Scientist: A lone phenylalanine is the only aromatic residue in this mostly helical site on N-(5'-phosphoribosyl)anthranilate isomerase from Rhodobacterales. The target sequence is: MSASFALPTGRDWLDQVFACRAATTGGVIRRQVVDVVREVGEATFVAEVRRRGFRLIRTQGHFIVVCGDGAIEIVI

The starting antibody Fv is: VH: QVQLVQSGAEVKKPGSSVKVSCKASGGTFSTYFIHWVRQAPGQGLEWIGRIHPLYDVTNYNQKFKGRATITADKSTSTAYMELSSLRSEDTAVYYCARNEDSYTDTLSYWGQGTLVTVSS VL: QIQLTQSPSSLSASVGDRVTITCSASSSRGYLYWYQQKPGKAPKAWIYYTDNLESGVPSRFSGSGSGTDYTLTISSLQPEDFATYYCQQNDRWLWTFGGGTKVEIK

The predicted pose of the binder on its target:
């Protein structure tokens, strides 16, 4: 077993965030910043959103993940 | 302009404890993880753990859990790392480090290092 | 847990040589980072997100890789590149450094 991955087969918090219909259908995911900090930290969360090619907005203590690479328009 | 200034070198006996401080200046303190990394003489870098001062979230390398305690004092913009039950193999330069901004994992700001020598 | 194995542990090369340093991860968890450290100094961030150069890093440096295998390449070694290079990866909140590669100028 050459330096093999020994982590459990179950999902962790970060994987669970993106194990949803929104992530495959171009929907929206919302999480509180405090929960993100507690579970993985902001930078790790941002890196994961970037790796997936998604967009990320922070507003009023929340992260909003737009599960696609399209433009975002701020209407108001 | 962000600066991390650490406490001075220490010489300790086996079985004792050491507490290293890391004072931050030149920006907001409480919203950034402060990391602790050590380097034994002639050896590589080893991550000890981190603290988020605002939310009081800590994470530790399992190797040090039970011996390392990382704390922060927001009023003085200072992080601390305490290592107990010291052994000769704990002789190292101990660094604190901070990311560039809250959204990157890159450790762009480093303290000058604190040499801790453990000898009888 | 992620283990990072750097190869070689040290090397000697002449000015102008192409130098390649490898970093193998025990599993794939995202991006890889590189740090440069000169003797007596704290490490400096060098490459982030596998292949992005930090500000001020000369263009002769490049990073590449995916999955478990990553490289840092210096296309034409310069005297100021004498240093030890560390790869680093985090698995959620656990940060791991590679063992380092010391680059010496012949």
């Amino acid at each position: 077993m050459s330096a093999s991955f020994a982590l459990p087969t179950g999902r962790d918090w970060l994987d669970q965030v993106f194990a949803c219909r929104a992530a495959t259908t171009g929907g929206v995911i919302r999480r509180q910043v405090v929960d993100v900090v507690r579970e993985v930290g902001e930078a790790t969360f941002v890196a994961e959103v970037r790796r997936r090619g998604f967009r990320l907005i922070r507003t009023q203590g929340h992260f909003i993940v737009v599960c696609g690479d399209g433009a975002i328009e701020i209407v108001i | 302009q962000v600066q991390l200034v650490q406490s001075g070198a220490e010489v300790k006996k086996p079985g004792s404890s050491v507490k290293v401080s890391c004072k931050a200046s030149g920006g907001t303190f409480s919203t950034y993880f402060i990391h602790w990394v050590r380097q034994a003489p002639g050896q590589g870098l080893e991550w000890i753990g981190r603290i988020h001062p605002l939310y009081d979230v800590t994470n530790y390398n399992q190797k040090f859990k039970g011996r390392a305690t990382i704390t922060a004092d927001k009023s003085t913009s200072t992080a601390y790392m305490e290592l107990s039950s010291l052994r000769s193999e704990d002789t190292a330069v101990y660094y604190c480090a901070r990311n560039e901004d809250s959204y990157t994992d890159t450790l762009s700001y480093w303290g000058q290092g604190t040499l801790v020598t453990v000898s009888s | 847990q992620i283990q990072l194995t750097q190869s070689p542990s040290s090397l000697s090369a002449s000015v102008g040589d192409r130098v390649t340093i490898t970093c193998s991860a025990s599993s794939s968890r995202g991006y890889l980072y590189w740090y440069q450290q000169k003797p007596g100094k704290a490490p400096k961030a060098w490459i982030y997100y596998t292949d992005n150069l930090e500000s001020g890093v000369p263009s002769r440096f490049s990073g590449s890789g995916s999955g478990t295998d990553y490289t840092l390449t210096i296309s034409s070694l310069q005297p100021e590149d004498f240093a030890t290079y560390y790869c680093q990866q985090n698995d959620r909140w656990l940060w791991t450094f590679g063992g380092g590669t010391k680059v010496e100028i012949k």

Colleague: Structures and outcomes here are all computed, and none is confirmed by experiment. Numbering is sequential along each chain; H: and L: mark the antibody's heavy and light chains, and target residues have no prefix.

Scientist: H:Asp105 rests against Ala43, and L:Tyr31 against Ala47, Arg50 and Arg51. What would you anticipate from H:aspartate 105 to asparagine with L:tyrosine 31 to valine?

Colleague: A predicted decline, with no reliable pose. Valine may be too short to replace the ring, but either edit could be responsible.

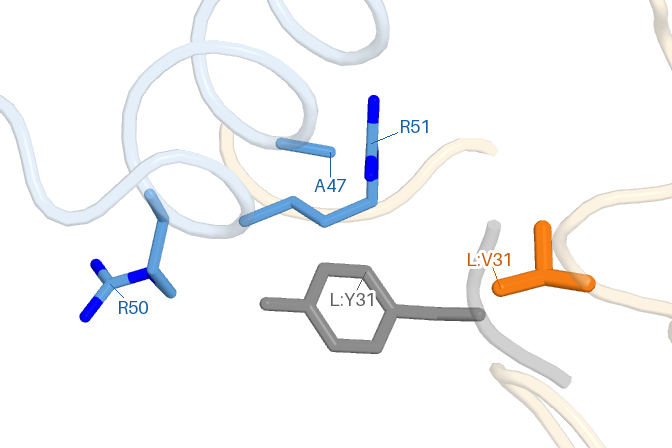
L:tyrosine 31 to valine, with the old side chain gray, the new one orange, and target Ala47, Arg50 and Arg51 blue. Each close-up shows one of several predicted models, with close polar atoms joined by dashes; only those that persist from model to model count as bonds in the text.

Scientist: L:Trp93 only grazes Glu39. Would L:tryptophan 93 to asparagine be expected to raise or lower binding?

Colleague: Raise it, most likely, so it enters the parent sequence, our running best. Asparagine hydrogen-bonds to the Glu39 backbone and touches Val40, suggesting that a polar group suits this spot.

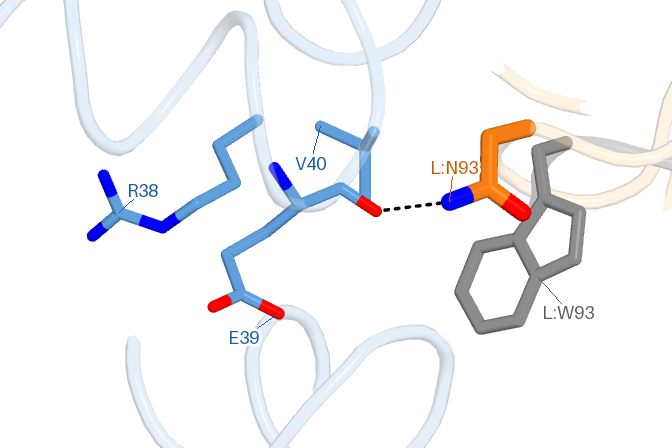
L:tryptophan 93 to asparagine beside Arg38, Glu39 and Val40.

Scientist: L:Tyr31 now touches Ala47. L:Arg92 contacts Gly10, Arg11, Leu14 and Val40, pairs with Asp15, and hydrogen-bonds through its backbone to Thr44. Does L:tyrosine 31 to histidine with L:arginine 92 to lysine make a stronger or weaker binder?

Colleague: Much weaker, by prediction. Without a dependable pose, contacts cannot explain why.

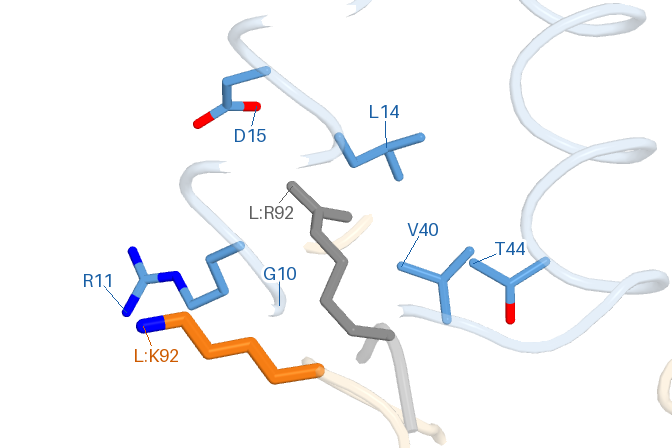
L:arginine 92 to lysine, overlaid on the earlier pose, with Gly10, Arg11, Leu14, Asp15, Val40 and Thr44.

Scientist: H:Tyr103 lies against Glu42, Val46 and Phe63 and hydrogen-bonds to Arg58. L:Arg29 touches the like-charged Arg11 and pairs with Asp15. Would I regret ordering H:tyrosine 103 to leucine with L:arginine 29 to lysine?

Colleague: Probably; predicted binding worsens, and the pose is uncertain. Losing the ring and hydroxyl may matter, though this trial cannot separate the edits.

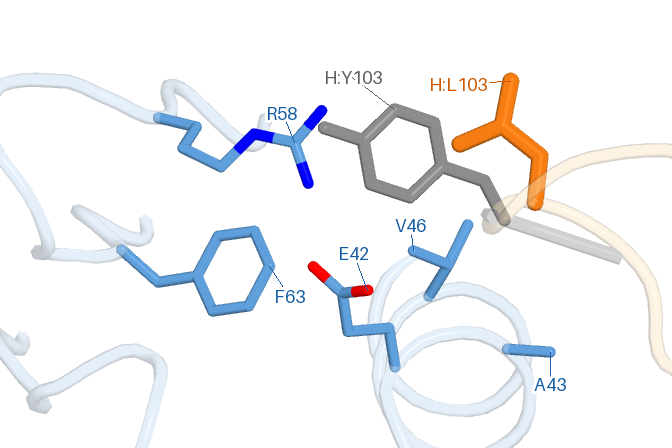
H:tyrosine 103 to leucine among Glu42, Ala43, Val46, Arg58 and Phe63.

Scientist: L:Glu54 has no lasting contact, while L:Asn93 meets Val40 and the Glu39 backbone. What would you anticipate from L:glutamate 54 to glutamine with L:asparagine 93 to arginine?

Colleague: A predicted improvement, and both carry forward. Arginine keeps the backbone hydrogen bond and adds a salt bridge to Glu39, a plausible cause, although it is not tested alone.

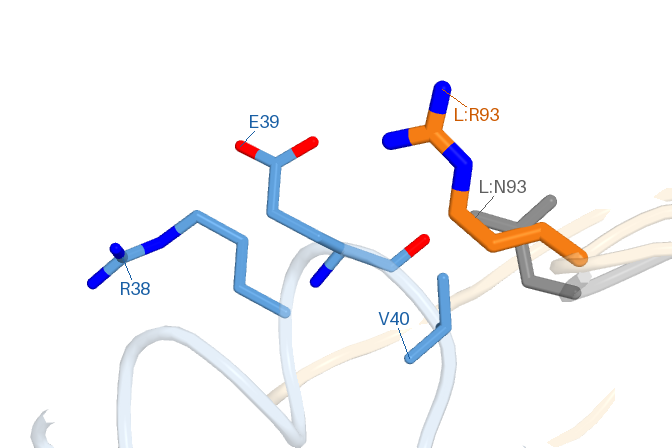
L:asparagine 93 to arginine beside Arg38, Glu39 and Val40.

Scientist: L:Arg92 now touches Leu14 and Val40 and forms salt bridges with Asp12 and Asp15. Would L:arginine 92 to glycine be expected to raise or lower binding?

Colleague: Raise it, most likely, and the edit stays. Glycine merely brushes the target, but L:Arg93 gains contact with Gly10, L:Tyr49 with Arg50, and H:Asp105 with the Thr44 backbone. Removing bulk may let the interface settle, outweighing the lost salt bridges.

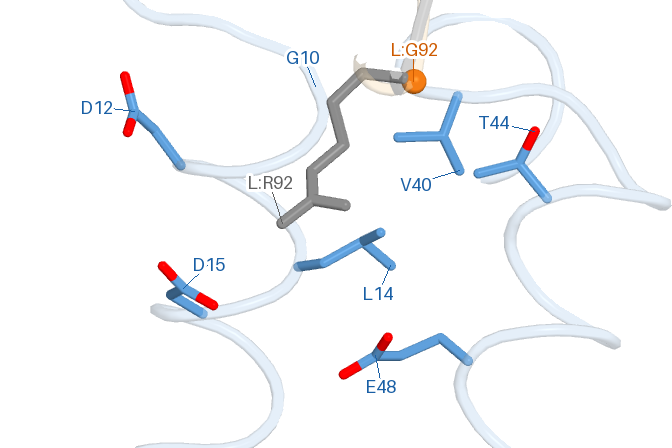
L:arginine 92 to glycine with Gly10, Asp12, Leu14, Asp15, Val40, Thr44 and Glu48.

Scientist: H:Val57 meets Val37 and Arg38; L:Tyr31 meets Ala47 and Arg51 and hydrogen-bonds to Arg50. Is H:valine 57 to glycine with L:tyrosine 31 to leucine stronger or weaker than the parent sequence?

Colleague: Far weaker in the prediction, with no trustworthy pose. Either edit could cost packing against the helices.

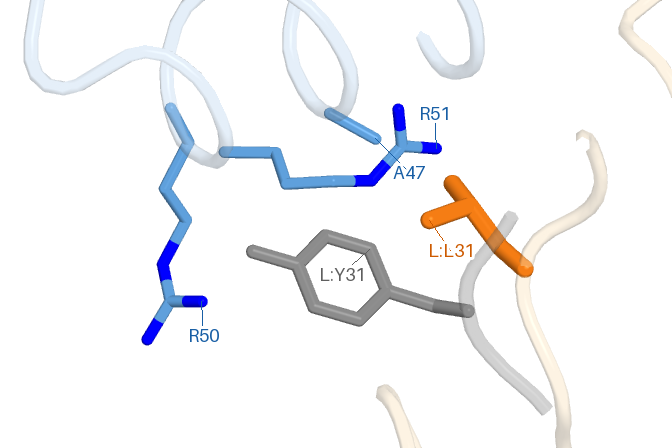
L:tyrosine 31 to leucine, overlaid on the earlier pose, with Ala47, Arg50 and Arg51.

Scientist: Would I regret H:tyrosine 103 to glutamate, given the tyrosine's contacts with Glu42, Val46, Arg58 and Phe63?

Colleague: Probably; predicted binding falls sharply. Glutamate keeps Val46 and forms a salt bridge with Arg50, but loses the other three partners. A charge pair apparently cannot replace the ring's packing and hydrogen bond.

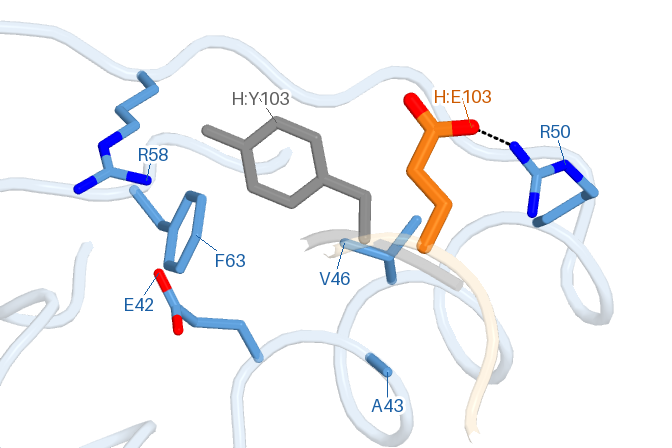
H:tyrosine 103 to glutamate among Glu42, Ala43, Val46, Arg50, Arg58 and Phe63.

Scientist: L:Arg29 still touches Arg11 and pairs with Asp15, and L:Tyr31 spans Ala47, Arg50 and Arg51. What would you anticipate from L:arginine 29 to aspartate with L:tyrosine 31 to glutamate?

Colleague: A large predicted decline. L:Asp29 touches Arg11 without a salt bridge, and L:Glu31 finds no stable partner. Nearby arginines seem insufficient to make this pair of acids useful.

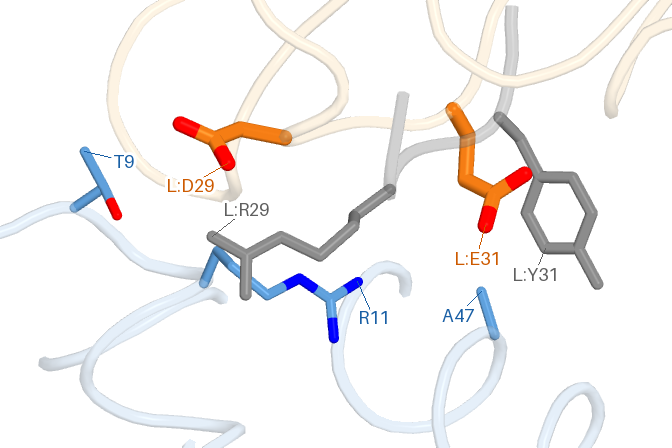
L:arginine 29 to aspartate and L:tyrosine 31 to glutamate near Thr9, Arg11 and Ala47, with the old binder overlaid on the new pose.

Scientist: L:Gly92 skims the surface. L:Arg93 pairs with Glu39, hydrogen-bonds to the Pro8 and Glu39 backbones, and touches Thr9 and Gly10. Would L:glycine 92 to tryptophan with L:arginine 93 to asparagine be expected to raise or lower binding?

Colleague: Lower it, most likely by a lot. Tryptophan reaches Gly10, Arg11, Leu14, Val40 and Thr44, while asparagine keeps the Glu39 backbone bond without the salt bridge. Added bulk, lost charge or both may be responsible.

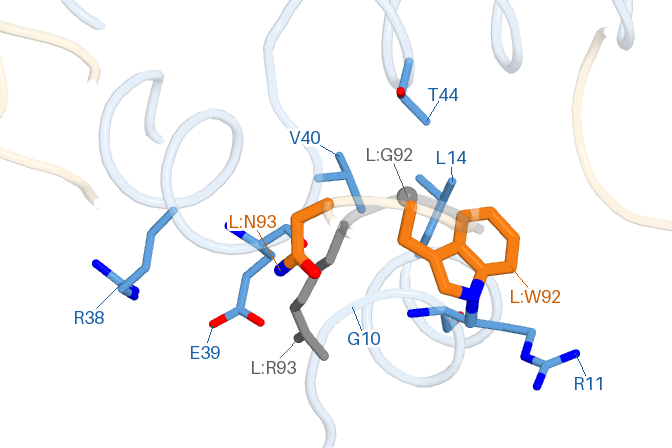
L:glycine 92 to tryptophan and L:arginine 93 to asparagine with Gly10, Arg11, Leu14, Arg38, Glu39, Val40 and Thr44.

Scientist: Take L:tyrosine 31 to methionine alone, replacing the ring against Ala47, Arg50 and Arg51. Is that stronger or weaker?

Colleague: Weaker, as modelled. Methionine holds none of those contacts, suggesting that a flexible hydrophobic chain cannot stand in for a flat ring with a hydroxyl.

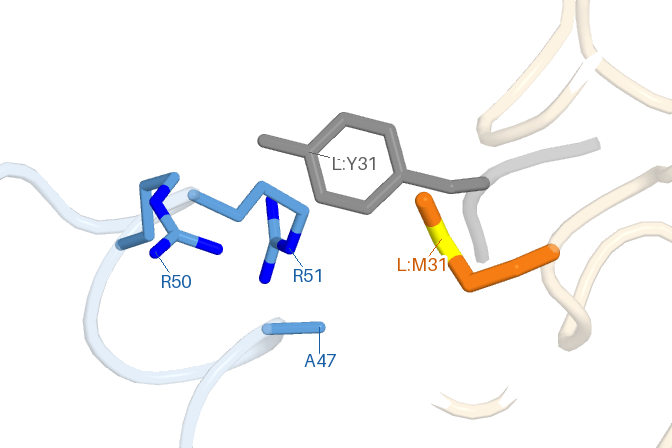
L:tyrosine 31 to methionine beside Ala47, Arg50 and Arg51.

Scientist: L:Asn90 hydrogen-bonds to Thr44. Would I regret ordering L:asparagine 90 to tyrosine?

Colleague: Probably; computed binding is much worse. Tyrosine touches Thr44 without that bond, and H:Asp105, L:Tyr31 and L:Arg93 each lose contact, perhaps because the ring crowds the interface.

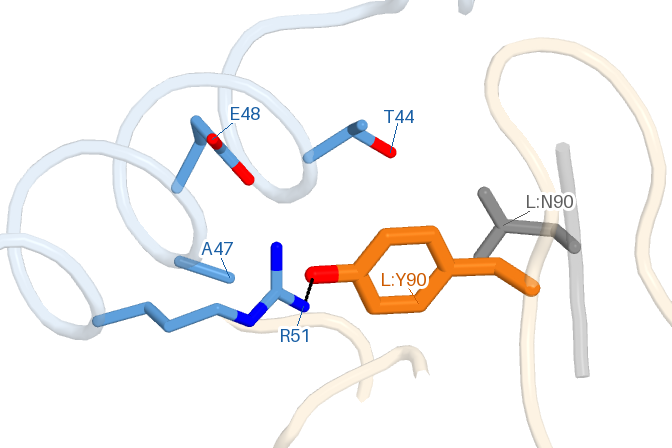
L:asparagine 90 to tyrosine near Thr44, Ala47, Glu48 and Arg51.

Scientist: H:Tyr55 covers Val33, Val34 and Val37, and H:Tyr103 still meets Glu42, Val46, Arg58 and Phe63. What would you anticipate from H:tyrosine 55 to phenylalanine with H:tyrosine 103 to alanine?

Colleague: A steep predicted decline. Phenylalanine keeps the valine contacts, whereas alanine only grazes Ala43, Val46 and Arg50. That points to the alanine without isolating it.

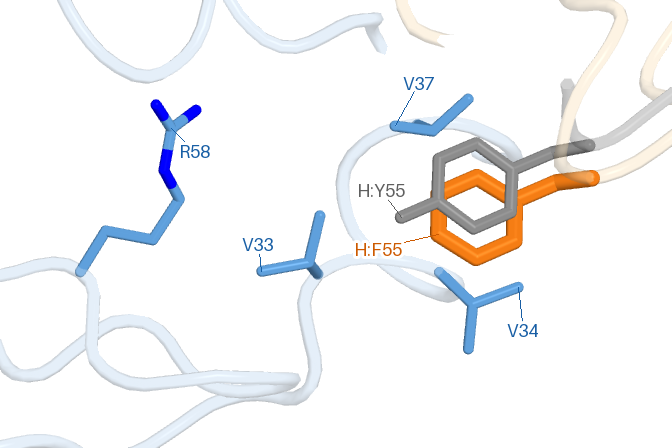
H:tyrosine 55 to phenylalanine with Val33, Val34, Val37 and Arg58.

Scientist: H:Asp105 touches Ala43 and hydrogen-bonds to Thr44; L:Gln54 has no lasting partner. Would H:aspartate 105 to proline with L:glutamine 54 to glutamate be expected to raise or lower binding?

Colleague: Raise it, most likely, and both join the parent sequence. Proline just brushes Ala43, L:Glu54 still lacks a partner, and H:Ser102 gains contact with Glu42. The contacts do not readily explain the gain; proline may stiffen the loop, but neither edit is isolated.

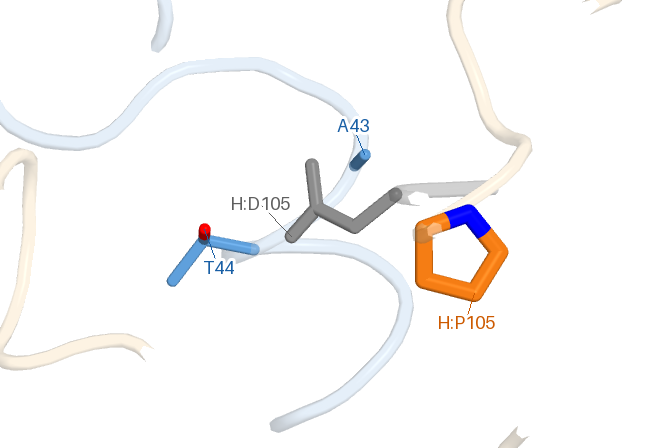
H:aspartate 105 to proline beside Ala43 and Thr44.

Scientist: H:Thr31 scarcely reaches Glu42. Is H:threonine 31 to asparagine stronger or weaker?

Colleague: Neither; it is predicted to be about on par, so the parent sequence stands. Asparagine is just as peripheral, which probably explains it.

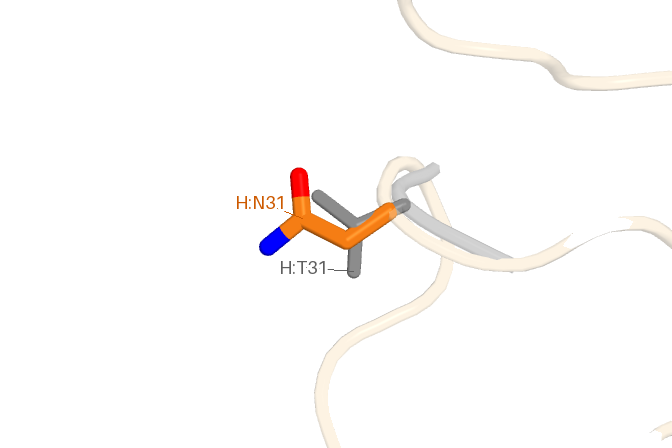
H:threonine 31 to asparagine, with no target residue close enough to draw.

Scientist: Which variant ranks highest overall?

Colleague: The one with H:Pro105, L:Gly92 and L:Arg93, predicted to bind far better than the start: VH: QVQLVQSGAEVKKPGSSVKVSCKASGGTFSTYFIHWVRQAPGQGLEWIGRIHPLYDVTNYNQKFKGRATITADKSTSTAYMELSSLRSEDTAVYYCARNEDSYTPTLSYWGQGTLVTVSS VL: QIQLTQSPSSLSASVGDRVTITCSASSSRGYLYWYQQKPGKAPKAWIYYTDNLESGVPSRFSGSGSGTDYTLTISSLQPEDFATYYCQQNDGRLWTFGGGTKVEIK

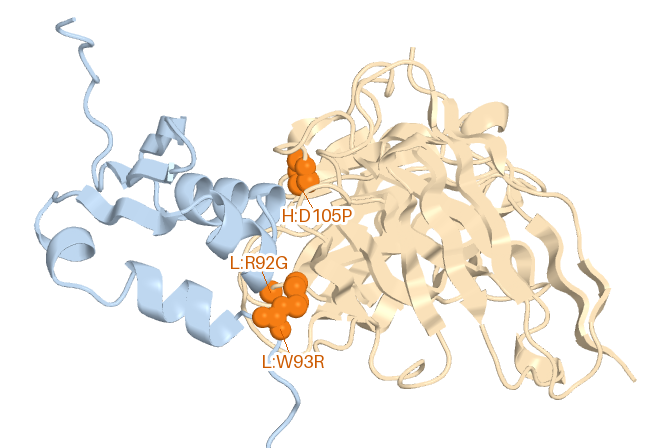
The final complex, with the target pale blue, the binder pale orange, and side chains differing from the start as orange spheres.

Scientist: So what does this target want from a binder?

Colleague: The predictions favor tyrosines that both pack and hydrogen-bond: H:Tyr103 by Val46, Arg58 and Phe63, and L:Tyr31 by Ala47, Arg50 and Arg51. They favor a long, positive side chain, L:Arg93, for Glu39 and the nearby backbone, next to tiny L:Gly92 and compact, polar L:Asn90. H:Phe33, H:Tyr55 and H:Val57 give Val37 hydrophobic cover, though none is tested alone, and H:Pro105 is accommodated. The predictions argue against replacing H:Tyr103 or L:Tyr31, putting a bulky ring in place of L:Asn90, or trading aromatic packing for an acid simply because a target arginine is near.